The target was DNA polymerase III subunit chi from an unclassified Nitrosomonadales bacterium, possibly just one domain of it: MTNIQFIFNVSDKQDLIYQIIVSSFKKNRASLTLFDNKELMNNLSGMLWRNDKASFLPHLTNQSSAINKICLSDYEVKLMDDILINTTNKKIEGFGRYLKLYELVGLDEYERSNARERYTFYKDCGYKLDAIEHSQIIL

The starting binder was a nanobody, numbered sequentially along its chain: QVQLVESGGGLVQAGGSLRLSCAASGSTFGSYVVGWYRQAPGKQRELVAAINSNGRTYYADSVKGRFTLSRDNAKNTVYLQMNSLKPEDTAVYYCNVMSWEDYWGQGTQVTVSS

The predicted pose of the binder on its target:
Amino acid sequence: MTNIQFIFNVSDKQDLIYQIIVSSFKKNRASLTLFDNKELMNNLSGMLWRNDKASFLPHLTNQSSAINKICLSDYEVKLMDDILINTTNKKIEGFGRYLKLYELVGLDEYERSNARERYTFYKDCGYKLDAIEHSQIIL
Amino acid sequence: QVQLVESGGGLVQAGGSLRLSCAASGSTFGSYVVGWYRQAPGKQRELVAAINSNGRTYYADSVKGRFTLSRDNAKNTVYLQMNSLKPEDTAVYYCNVMSWEDYWGQGTQVTVSS
Repeated sequence: MTNIQFIFNVSDKQDLIYQIIVSSFKKNRASLTLFDNKELMNNLSGMLWRNDKASFLPHLTNQSSAINKICLSDYEVKLMDDILINTTNKKIEGFGRYLKLYELVGLDEYERSNARERYTFYKDCGYKLDAIEHSQIIL
Repeated sequence: QVQLVESGGGLVQAGGSLRLSCAASGSTFGSYVVGWYRQAPGKQRELVAAINSNGRTYYADSVKGRFTLSRDNAKNTVYLQMNSLKPEDTAVYYCNVMSWEDYWGQGTQVTVSS
């Protein structure tokens, strides 16, 4: 059953997403990050290809493969598993096939309110979940 | 339950300054982010500035360079120094303890006349 972690008060989603992807990659886990706009996705893609924090991290955008461990997409793609990183304001229909779901919540009031609705939904369904402030997270 | 008391609002001429205060009672801010939001008539409430327990700050682009948020943990109080005020800064300003469940003050009116 999917383990769900809300991380809230995230002021820099780009940096947090990068840290989750790197941590997951080091543990040999596949990850899919879902975006609700292309600007953040493109910025993160550039960050993964640059050699400014370790090495190049090969990834696919808006598609998946059995070989690539990292996928960035603005829609759900098939054949991804292990880790789902939701950066959108939407509930992801296919979330239940993943081992771990990260729900990233910024500082905006609407975003926080919307995230609490998803939290309540998961809790009412009986998923193991927790909400932790970004400054307290250990990856 | 946290109770929040905002103060320092008022009427000021454009280019002037105000200092808002938010003091917590009944409990401490703890390790949570404390934010200032504002709501102008007919607009959605928007985040203006936030500060975490380590003193790291966030500012909306519209107030960067003009507003400074600081935290006095000994007094369990946060301060929003507002300089170079503009008529578009006119709003009710709300203090918020940004736990998983938000805790809001009643707000303090800031009016900037031209």

Everything said here about structures and binding came from computational prediction rather than measurement.

We begin with Y32N, in the binder's CDR1. The starting design could not be placed reliably on the target, so Y32 had no known partners. With Y32N in place, the target was predicted to be engaged better, and this variant became the current lead. A binding pose emerged, yet N32 made no consistent contact in it, so the contacts did not explain the gain.

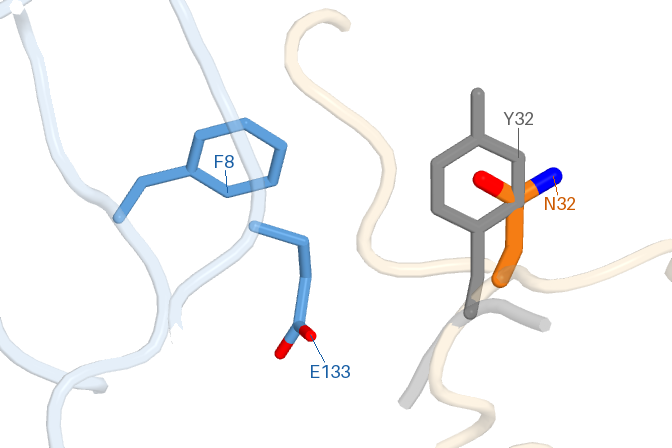
Y32N near target F8 and E133, with the old side chain in gray, the new one in orange and target residues in blue. In every panel, a dashed line is a polar contact in that particular model; the text follows the consensus of the predictions, so the two can differ.

The second trial was S99P, in CDR3, where the serine's backbone hydrogen-bonded to target R112. Once this mutation was made, the binder was expected to grip far more loosely than the current lead. The model no longer settled on a pose. Proline restricts the backbone, perhaps to a shape unsuited to this part of the loop.

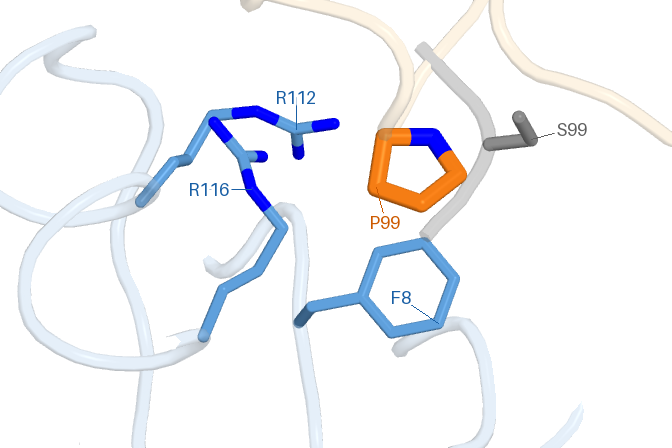
S99P laid onto the earlier design's pose, with target F8, R112 and R116.

The third trial, S99I, replaced the same serine and its backbone link to R112 with a branched hydrophobic residue. For predicted binding, it was detrimental, though less so than proline. Again there was no dependable pose. Both results suggested that position 99 suited a small residue that let the backbone adjust.

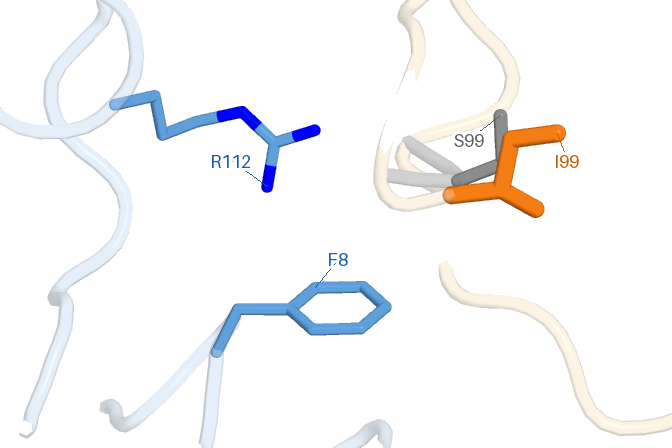
S99I with target F8 and R112.

Next came M98Q in CDR3. The methionine rested against target N9 and L107, and its backbone hydrogen-bonded to N9. Carrying M98Q, the nanobody was predicted to be a much weaker binder than the current lead. Its position became uncertain. Glutamine is similar in length but polar, so the methionine's greasy surface probably mattered.

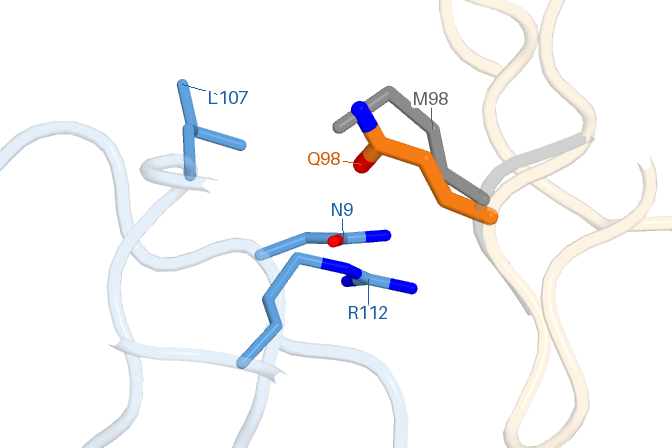
M98Q laid onto the earlier design's pose, with target N9, L107 and R112.

The fifth trial was D102E, at a CDR3 aspartate that formed salt bridges with R112 and R116 on a target helix. For D102E, computed binding was far lower, and no clear pose remained. Glutamate keeps the charge but adds one carbon, which suggested that the two arginines needed the carboxylate at a particular distance.

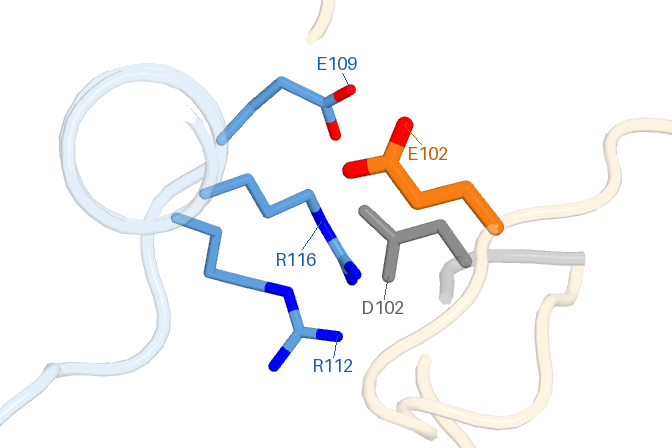
D102E with target E109, R112 and R116.

W100V changed the CDR3 residue with the broadest contacts. The tryptophan lay against target strand residues F6, F8 and A131 and helix residues A115, R116 and Y119, and its backbone hydrogen-bonded to R116. When W100V was applied, modelled contact with the target weakened sharply. The binder could not be placed reliably, probably because valine was too small to cover this largely hydrophobic patch between helix and sheet.

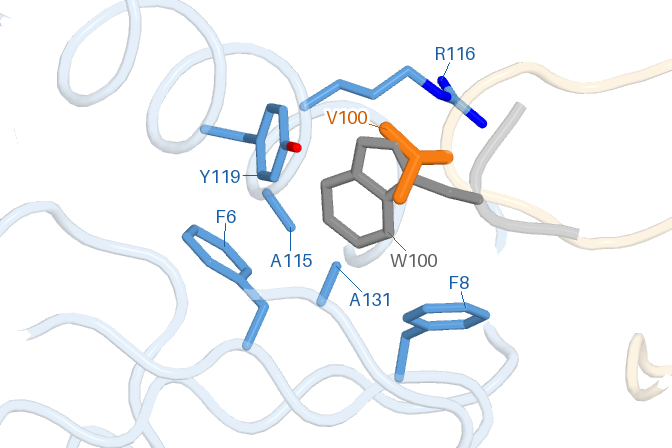
W100V with target F6, F8, A115, R116, Y119 and A131.

The seventh trial, Y58R, moved to CDR2, where the tyrosine leaned on target loop residue L107. With Y58R in place, the target was predicted to be engaged far worse than by the current lead. No convincing pose survived. A charged arginine was plausibly a poor neighbor for that leucine.

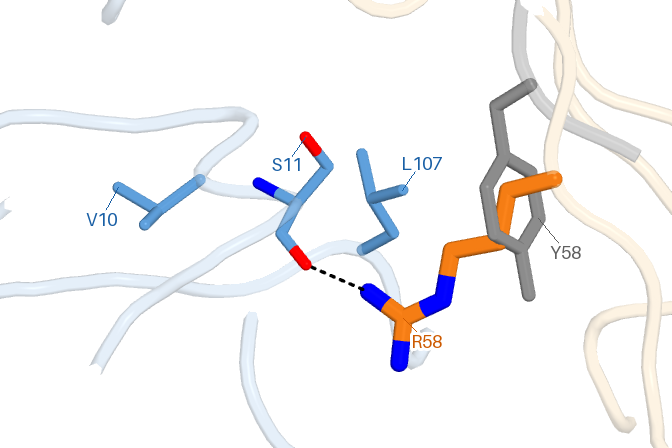
Y58R with target V10, S11 and L107.

Back in CDR3, E101G removed a glutamate side chain that only grazed target R116. Once it was made, the binder was expected to hold the target much more loosely. The pose was lost, which so faint a contact hardly explained. Glycine may have made the loop too flexible between the well-connected W100 and D102.

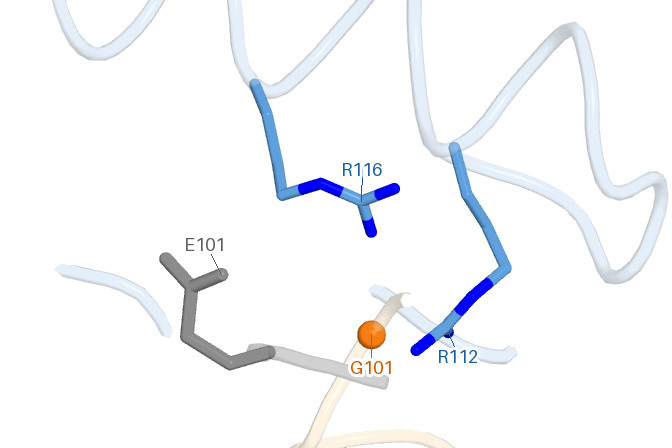
E101G laid onto the earlier design's pose, with target R112 and R116.

The ninth trial, E101P, put proline in place of that same glutamate at the edge of R116. As far as predicted binding went, it was beneficial, and the design with Y32N and E101P became the current lead. P101 itself still only brushed R116, but its neighbors rearranged. Binder N96 gained a hydrogen bond to R112, S99 switched its backbone hydrogen bond from R112 to R116, W100 lost its own to R116, and D102 now also packed against that arginine. Proline probably helped by holding CDR3 in a favorable shape.

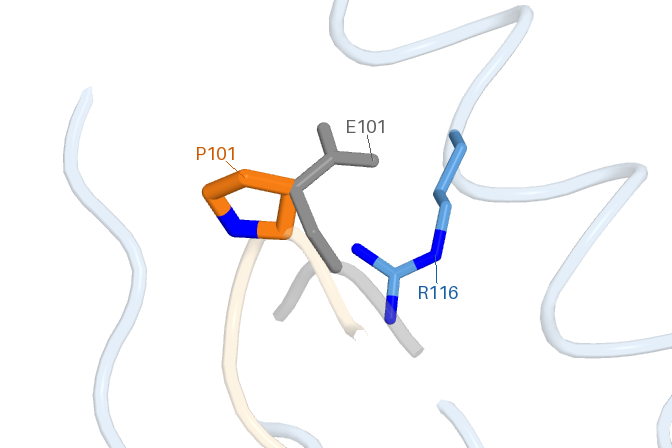
E101P with target R116.

W100Q returned to the tryptophan, which still covered target F6, F8, A115, R116, Y119 and A131. Carrying this mutation, the nanobody was modelled as a far weaker binder than the current lead. It had no trustworthy pose. Glutamine is longer than valine, but neither offers the broad, flat ring that this patch seemed to need.

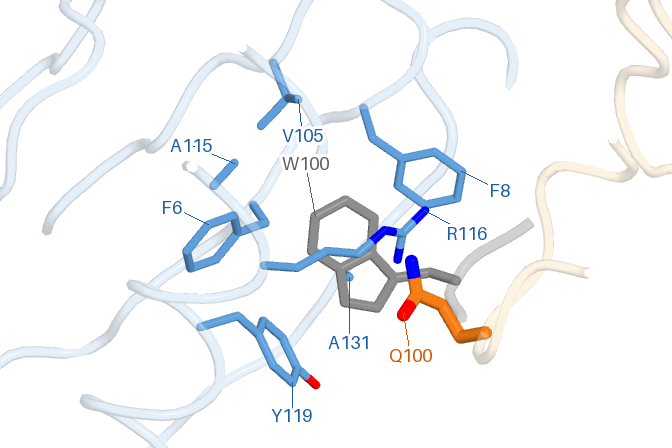
W100Q laid onto the earlier design's pose, with target F6, F8, V105, A115, R116, Y119 and A131.

The eleventh trial was Y58M. In the current lead, this CDR2 tyrosine had no persistent contact with the target. For Y58M, predicted binding was about steady, and the lead kept its tyrosine. The methionine did settle against L107, suggesting that an uncharged, hydrophobic side chain fitted here, although the added contact brought no evident gain.

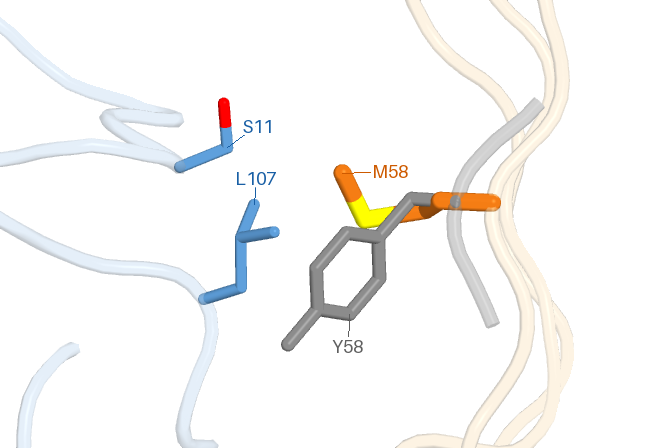
Y58M with target S11 and L107.

Then came P101A, replacing the proline that lightly touched target R116. When it was applied, contact with the target was predicted to weaken greatly, and the pose became unreliable. Alanine has neither proline's ring nor glutamate's charge. Together with the glycine result, this suggested that proline's hold on the backbone counted, and that glutamate had supported the loop in some way its contacts did not reveal.

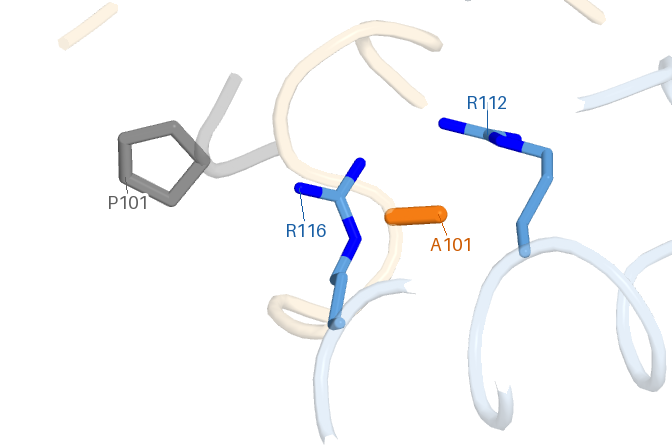
P101A laid onto the earlier design's pose, with target R112 and R116.

The thirteenth trial was V33M, in CDR1, where the valine just reached target N9 and E133. With V33M in place, the target was predicted to be engaged far better, and the mutation joined Y32N and E101P in the current lead. M33 packed against N9, the longer side chain apparently closing a gap that valine had left. The gain came even though binder framework residue R45 lost its packing and salt bridge with target E109.

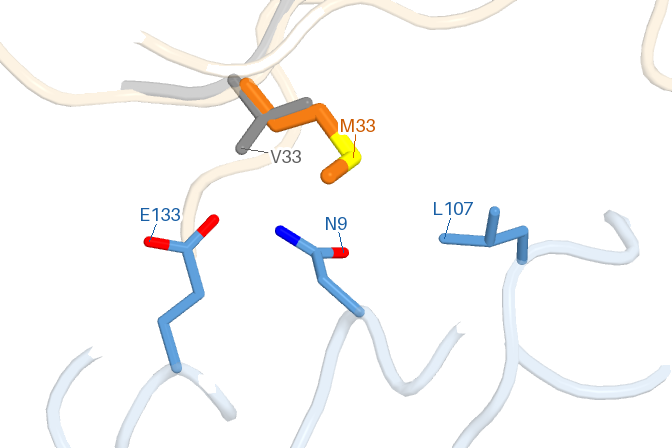
V33M with target N9, L107 and E133.

D102R reversed the charge of the CDR3 aspartate, which was salt-bridged to target R112 and R116 and packed against the latter. Once it was made, the binder was expected to grip far more loosely than the current lead. It adopted a different pose, with R102 against target F121 and C125. Repulsion from the two target arginines probably disfavored the original arrangement.

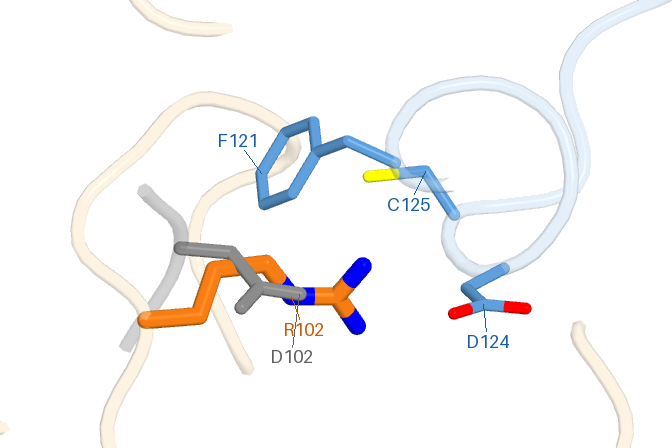
D102R with target F121, D124 and C125, with the old binder laid onto the new pose.

Y58I revisited the CDR2 tyrosine, which by now hydrogen-bonded to target S11 and lay against both S11 and L107. For predicted binding, the mutation was roughly neutral, and it was not kept. I58 only skimmed those two residues, while binder R45 regained packing with E109 and W100 added contact with V105. These changes may have offset one another. As with methionine, an uncharged replacement was tolerated.

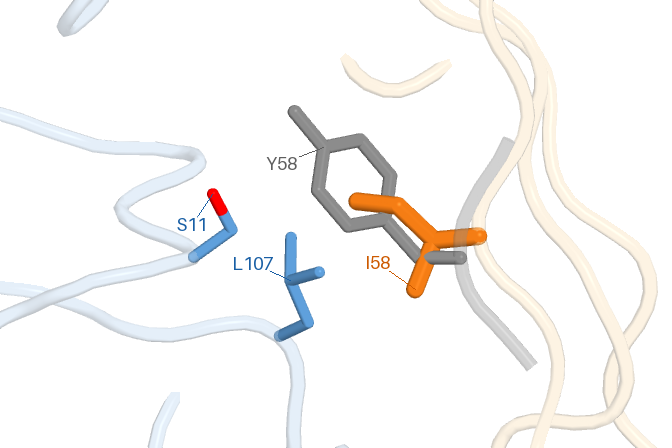
Y58I with target S11 and L107.

The best design overall carried Y32N, V33M and E101P. It had a confidently modelled interface and was predicted to bind far better than the start: QVQLVESGGGLVQAGGSLRLSCAASGSTFGSNMVGWYRQAPGKQRELVAAINSNGRTYYADSVKGRFTLSRDNAKNTVYLQMNSLKPEDTAVYYCNVMSWPDYWGQGTQVTVSS

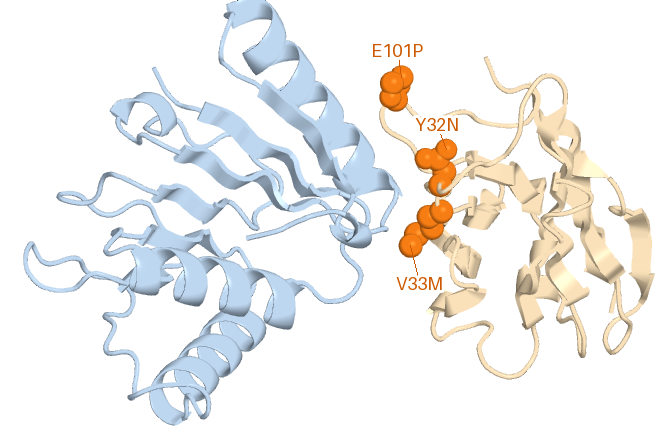
The final complex, with the target in pale blue, the binder in pale orange and the side chains that differ from the start as orange spheres.

So what did this target want? The predictions favored an interface carried mainly by CDR3. Position 100 called for a large aromatic, tryptophan, over target F6, F8, A115, R116, Y119 and A131. Position 102 called for the short acid, aspartate, facing R112 and R116, supported by hydrogen bonds from binder N96 and the S99 backbone. Methionines at 33 and 98 packed around target N9. Proline at 101 and asparagine at 32 were favored despite little or no direct contact. Position 58 accepted tyrosine, methionine or isoleucine beside L107. Framework residues Y37, L47 and W104, which were never varied, completed the contacts with target L107 and E109.

The predictions argued against shrinking W100, lengthening or reversing the charge of D102, and putting polar glutamine at 98. They also disfavored proline or isoleucine at 99, glycine or alanine at 101, and arginine at 58.